Q: The target is a bacterial lysozyme inhibitor LprI-like N-terminal domain-containing protein: MKVTYILLGSAFLIISHSAAWSLSDQECDYAGNQSQMNACAERDFETADRELNLTYKQLMSSIPETKKKELQKEQRAWLITRDPKCREEANDEAEGGSMWAMLYQSCRATATQSRIKILKQWEK

The starting binder is a nanobody: QVQLQESGGGLVQAGGSLRLSCAASGRTFRTYSMGWFRQAPGKEREFVTAINWVTGTTNYADSVKGRFTISRDNAKNTAYLQMNSLKPEDTAVYYCAGSRLFFSLNQEYFSYWGQGTQVTVSS

Here is the predicted structure of the unmutated complex.
């Protein structure tokens, strides 16, 4: 288990010897309470982010050398915009409310899954 | 805001089929998942099924697994509920609902709701 403070802010409140405690230690349950739904949103983004990185690496290894700079430029441009746009969306919808982290992570998960689809069709 | 409009309800005999549609309009780019809920007379509204717009990931209540299928057409901003092998116990008002979350089964996390469409299954 990794220590993460990105998902819920003050994650530095938790310390462990062999396993890290974090605000996202709650088990994800899509039918659950807000704490469990926060865990789901974090997992949804983390899963999407891992898939994105794998998809990007596979695409980079499979395209001609002359196309690699173009892909890298496109991916960097997209990454720079994802988190700021999702922060803006969460601010608009939750304005300091308890749902902010959940909305932020859901936005990032959705945007990342959409980008994965684009990458999988990039040369097809 | 997001507006949801259900259609396709009606009267059907047990064993029959119906297909419900839920058309979304307005600021739909912030609705990441869609669900169907139902409410029988005198009962609490209950989860039926949900789908994520991007991945197509689905979940079904145990009572409808194998009989109901949710799908989506992202170009039309429309979700569908194909209901087969209908039983009298499926009689309810069916509500389409939209969530700003990537996925949820909990009605408290659905922000947008349609007006409902009646499904009546006669024996």
């Amino acid at each position: 288990m990794k220590v993460t403070y990105i998902l819920l802010g003050s994650a530095f409140l938790i310390i462990s010897h062999s396993a890290a405690w974090s605000l996202s230690d709650q088990e994800c349950d899509y039918a659950g309470n807000q704490s469990q739904m926060n865990a789901c949103a974090e997992r949804d983004f983390e899963t999407a982010d891992r898939e994105l990185n794998l998809t990007y690496k596979q695409l980079m290894s499979s395209i001609p050398e002359t196309k690699k700079k173009e892909l890298q430029k496109e991916q960097r441009a997209w990454l720079i915009t994802r988190d700021p746009k999702c922060r803006e969306e969460a601010n608009d919808e939750a304005e300091g409310g308890s749902m902010w982290a959940m909305l932020y992570q859901s936005c990032r998960a959705t945007a990342t899954q959409s980008r994965i689809k684009i990458l999988k069709q990039w040369e097809k | 805001q997001v507006q949801l409009q259900e259609s396709g309800g009606g009267l059907v005999q047990a064993g029959g089929s119906l297909r419900l549609s839920c058309a979304a309009s307005g600021r739909t780019f912030r609705t990441y998942s869609m669900g169907w809920f139902r409410q029988a007379p005198g009962k609490e509204r209950e989860f039926v099924t949900a789908i994520n717009w991007v991945t197509g990931t689905t979940n079904y209540a145990d009572s409808v697994k194998g009989r109901f299928t949710i799908s989506r057409d992202n170009a039309k901003n429309t979700a569908y509920l194909q209901m087969n092998s209908l039983k009298p116990e499926d009689t309810a008002v069916y509500y389409c609902a939209g969530s700003r979350l990537f996925f949820s089964l909990n009605q408290e996390y659905f922000s947008y709701w349609g007006q409902g469409t009646q499904v009546t299954v006669s024996s």

A: All structures and outcomes here come from computational predictions of the interface, not from measurements.

Q: Does Y32->M in the binder's CDR1 make it a better predicted binder?

A: No, a far worse one. The tyrosine hydrogen-bonds to target E89 and rests against S106, C107 and T110. Methionine has neither ring nor hydroxyl, which may be why this design finds no reliable binding position.

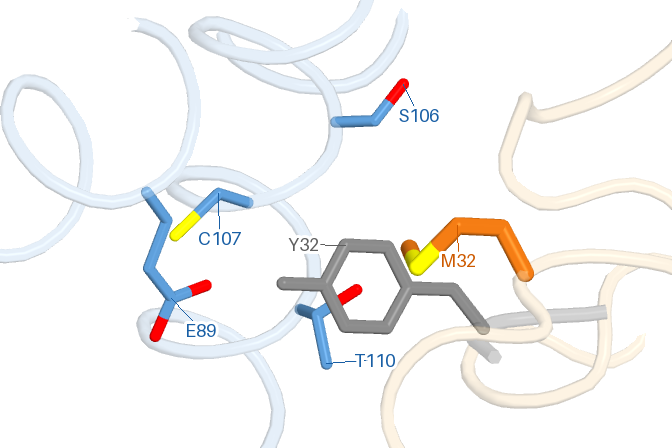
Y32->M beside target E89, S106, C107 and T110, with the old side chain gray, the new one orange and target residues blue. These views use one predicted model apiece and draw its polar contacts as dashes; the text counts only contacts that most of the models share.

Q: Evaluate Y32->L: is the predicted binder better, worse or equivalent?

A: Far worse. Leucine cannot replace the hydrogen bond to target E89 either, and the binder's placement is again uncertain. Hydrophobicity alone seems insufficient here.

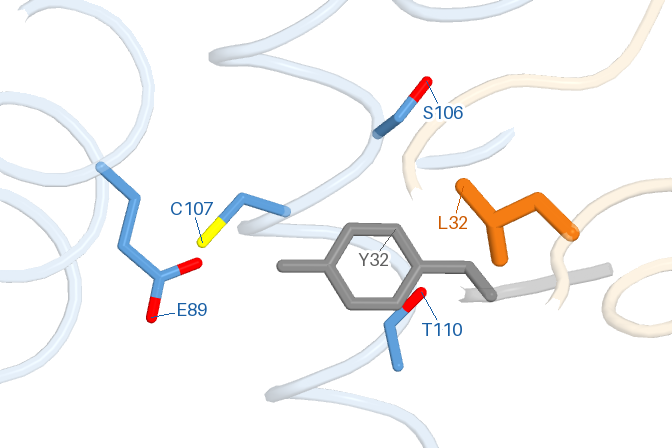
Y32->L beside target E89, S106, C107 and T110.

Q: Is F102->H + N106->S in CDR3 predicted to improve on the best design so far?

A: No, it is a large step backward. Binder F102 lies against target D44, S106, A109, T110 and Q113, while binder N106 touches target A31 and hydrogen-bonds to the G32 backbone. Histidine is more polar and serine has less reach, but the design has no dependable pose and neither swap can be blamed alone.

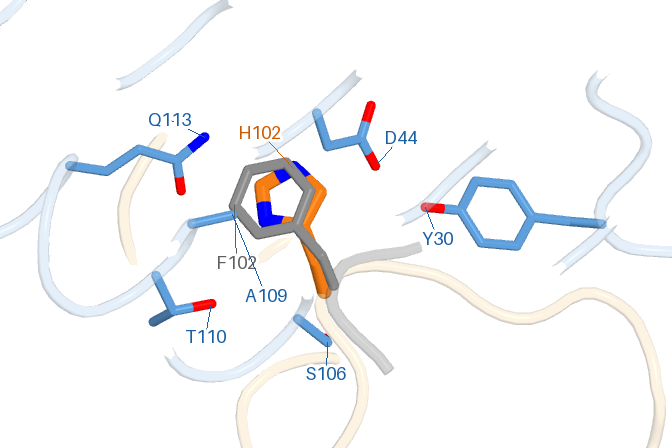
F102->H near target D44, S106, A109, T110 and Q113.

Q: Is predicted binding gained or reduced with R100->N + F102->I in CDR3?

A: Reduced. Binder R100's salt bridge to target E93 becomes a hydrogen bond, and a backbone hydrogen bond to target S106 appears. Binder I102 keeps the contact with target D44 and its own backbone bond to S106, but loses the ring's other packing. Either the lost charge or the lost packing could be responsible.

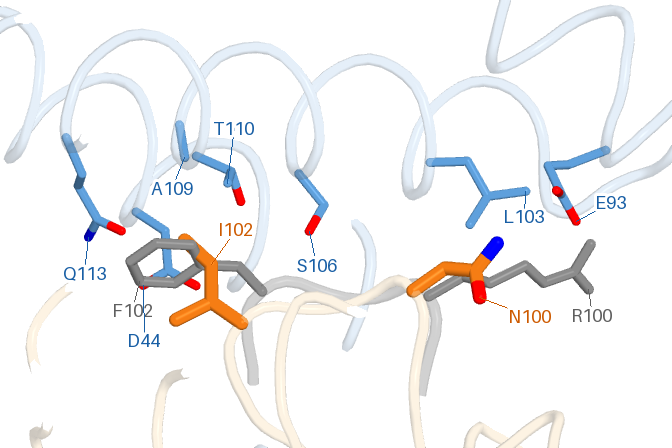
R100->N + F102->I near target D44, E93, S106 and T110.

Q: Up, down or flat: predicted binding after N106->F?

A: Sharply down, with no trustworthy pose. Phenylalanine cannot make asparagine's hydrogen bond to the target's G32 backbone, and its bulk may crowd that loop.

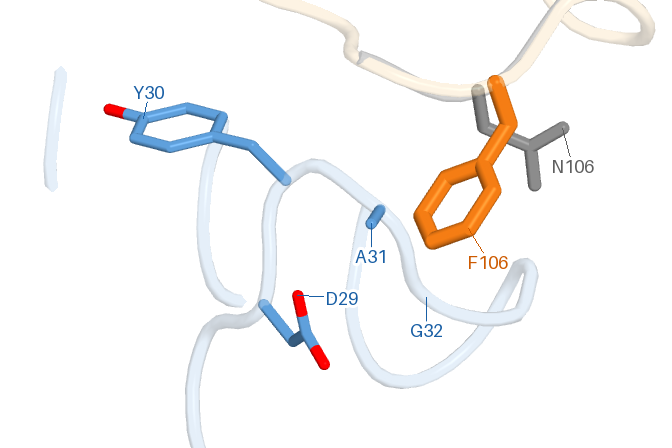
N106->F overlaid on the earlier design's pose, near target Y30, A31 and G32.

Q: Does L101->R in CDR3 make a better predicted binder?

A: No, a much worse one. Leucine makes a hydrophobic contact with target M102. A long, charged arginine probably suits that surface poorly, though the model cannot place this design reliably.

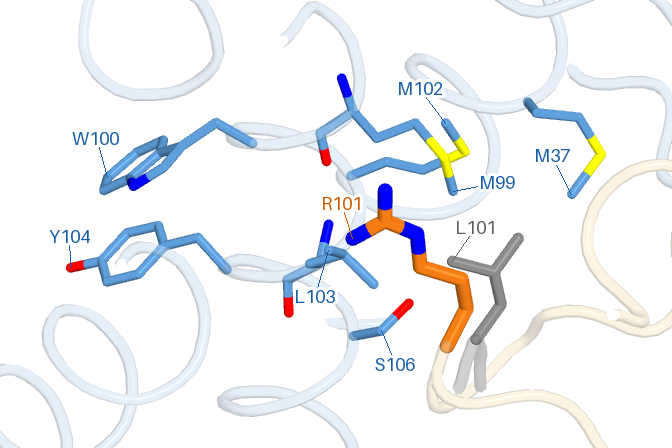
L101->R overlaid on the earlier design's pose, near target M99, M102 and L103.

Q: Is V54->W + N106->V expected to be better, worse or equivalent?

A: Far worse. Binder V54, in CDR2, sits against target Q113 and makes a backbone hydrogen bond to K117. Tryptophan is much bulkier, and valine at binder position 106 lacks the amide that bonds to target G32. No clear pose emerges, and the effects cannot be separated.

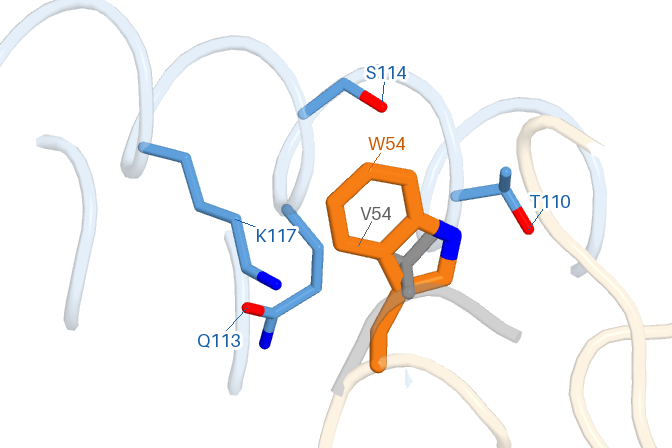
V54->W near target T110, Q113, S114 and K117.

Q: Is S104->D in CDR3 a predicted improvement?

A: No, a big setback. Serine hydrogen-bonds to the backbone of target Y30. Aspartate adds a charge and normally cannot donate a hydrogen bond, which may explain why the binder's position becomes uncertain.

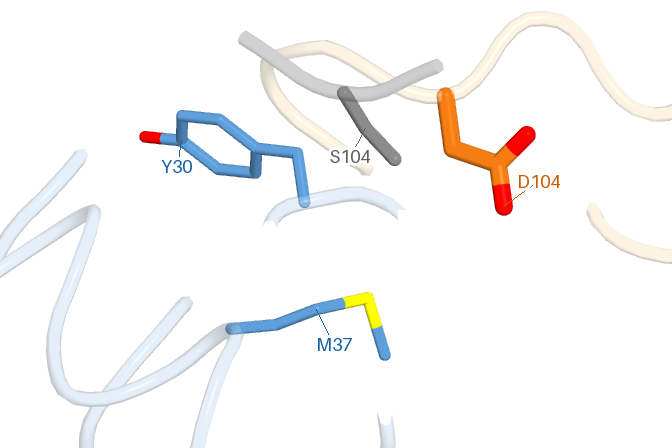
S104->D beside target Y30 and M37.

Q: Is modelled binding gained or reduced with T31->I in CDR1?

A: Gained, making this the best design so far, and later designs carry the swap. Neither side chain touches the target steadily. Neighbouring binder R30 loses its packing against target E89 and its salt bridge to D92, so the contacts do not explain the gain.

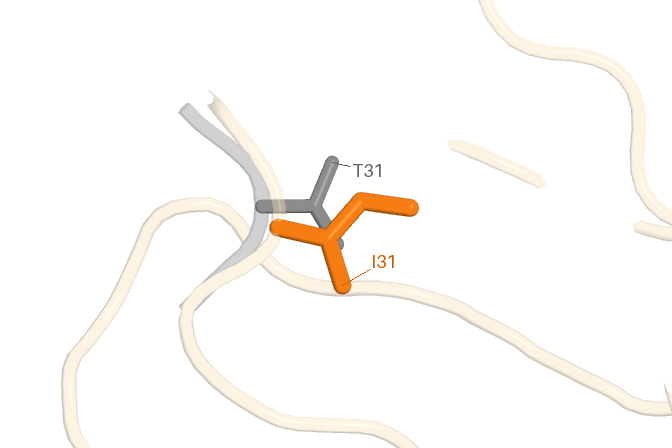
T31->I, with no target residue close enough to draw.

Q: Up, down or flat: computed binding after R100->K?

A: About flat, so arginine stays. Lysine keeps the salt bridge to target E93 and also leans against it, suggesting that either long, positive side chain serves.

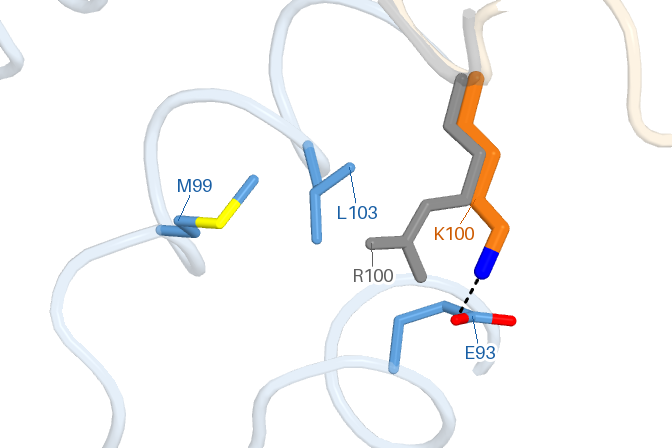
R100->K near target E93, M99 and L103.

Q: Does F103->W + L105->F in CDR3 make a better predicted binder?

A: No, a far worse one. Both original residues press against target Y30, and binder L105 also touches target A31 and bonds backbone to backbone with Y30. Larger side chains may overcrowd this patch, but there is no reliable pose and neither swap is isolated.

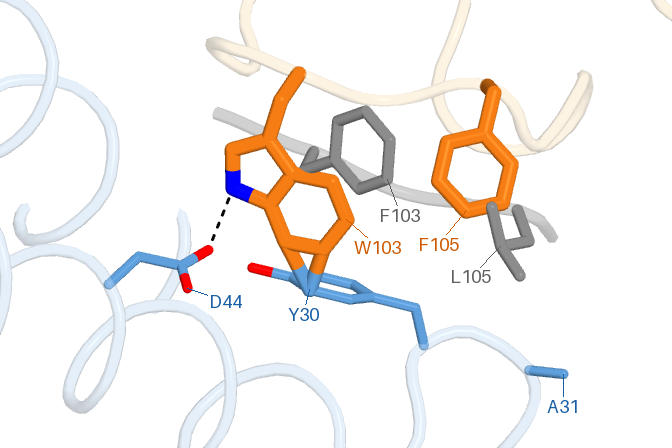
F103->W + L105->F near target Y30, A31 and D44.

Q: Evaluate E108->A in CDR3: better, worse or equivalent in the predictions?

A: Roughly equivalent, and the swap is not kept. Neither glutamate nor alanine has a steady target contact, which fits the result.

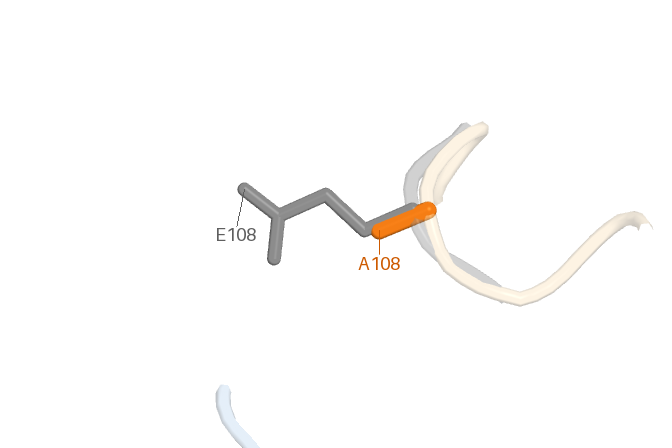
E108->A, with no target residue close enough to draw.

Q: Is L105->T predicted to improve on the best design so far?

A: No, it is a step backward. Threonine retains the backbone bond and packing with target Y30 but loses contact with A31. Binder N106 gains a hydrogen bond to that alanine's backbone, apparently too little to replace leucine's hydrophobic reach.

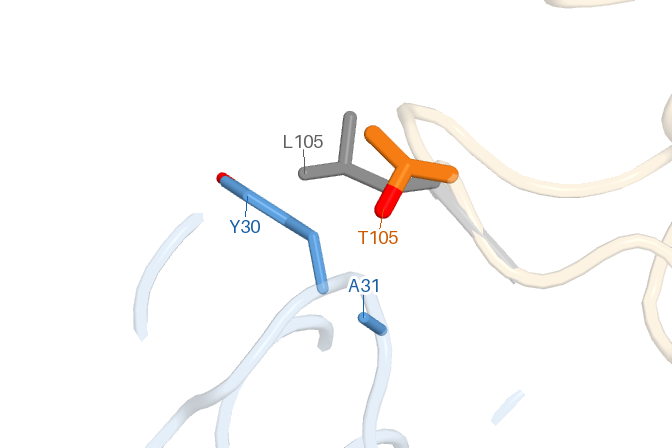
L105->T beside target Y30 and A31.

Q: Is predicted binding gained or reduced with R100->T?

A: Greatly reduced, with no convincing pose. Short, neutral threonine cannot form the salt bridge to target E93. Together with the lysine and asparagine designs, this suggests that positive charge and reach matter here.

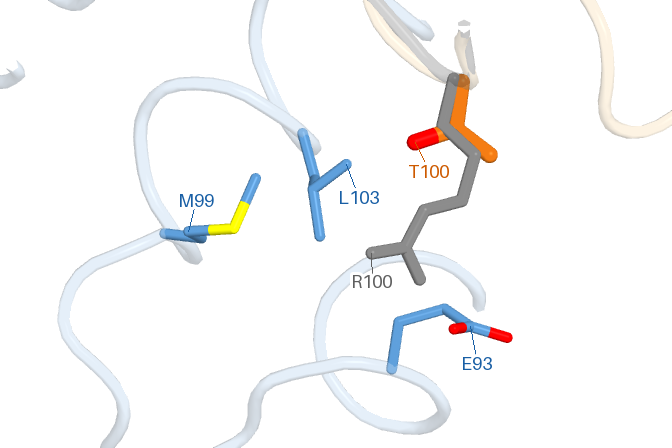
R100->T overlaid on the earlier design's pose, near target E93, M99 and L103.

Q: Up, down or flat: modelled binding after V54->F?

A: Far down. The backbone hydrogen bond to target K117 survives, but the ring rests on T110 instead of Q113. This spot on the target helix seems to prefer a compact side chain, consistent with the tryptophan design.

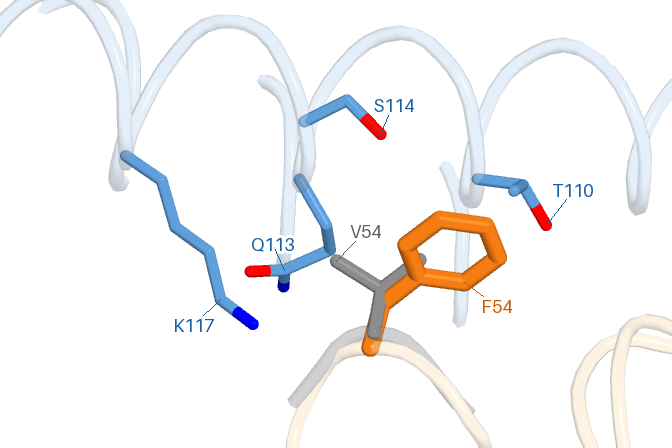
V54->F near target T110, Q113, S114 and K117.

Q: Does F102->I + Y109->F in CDR3 make a better predicted binder?

A: Yes, it does, and both swaps are kept. Binder I102 covers less of the target than phenylalanine but still touches D44 and T110 and keeps its backbone bond to S106. Without the hydroxyl, binder F109 loses the hydrogen bond to target Q34's backbone. It also leaves M99, keeps M37 and M102, and now nestles against N33 and Q34.

Elsewhere, binder N52 gains a hydrogen bond to target Q113, and binder R100 gains a backbone bond to target S106. The new packing and bonds may outweigh the losses, but neither swap can take the credit alone.

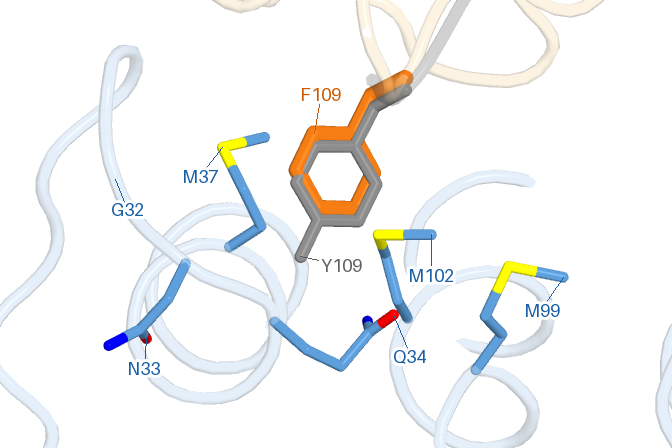
Y109->F near target N33, Q34, M37, M99 and M102.

Q: Which design is best overall?

A: The one carrying T31->I + F102->I + Y109->F, which has a confidently modelled interface and is predicted to bind far better than the start: QVQLQESGGGLVQAGGSLRLSCAASGRTFRIYSMGWFRQAPGKEREFVTAINWVTGTTNYADSVKGRFTISRDNAKNTAYLQMNSLKPEDTAVYYCAGSRLIFSLNQEFFSYWGQGTQVTVSS

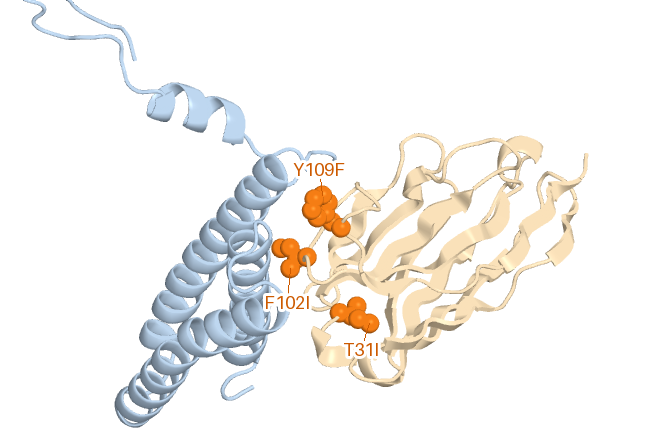
The whole final complex, with the target pale blue, the binder pale orange and side chains that differ from the start as orange spheres.

Q: What does this target want from a binder?

A: Against the target's helices, the predictions favor tyrosine at binder position 32 for target E89, a compact valine at 54 for target Q113, arginine or lysine at 100 for target E93, and a hydrophobic leucine at 101 for target M102. Along the target's Y30 to G32 loop, they favor keeping binder F103 and L105 for packing, and binder S104 and N106 for hydrogen bonds to the backbone. They also favor binder I102 and F109 as a pair, and I31 for reasons the contacts leave open.

They disfavor replacing binder Y32 with a simple hydrophobic chain, removing the charge at 100, adding charge at 101 or 104, shortening 105, and putting bulky rings at 54 or 106.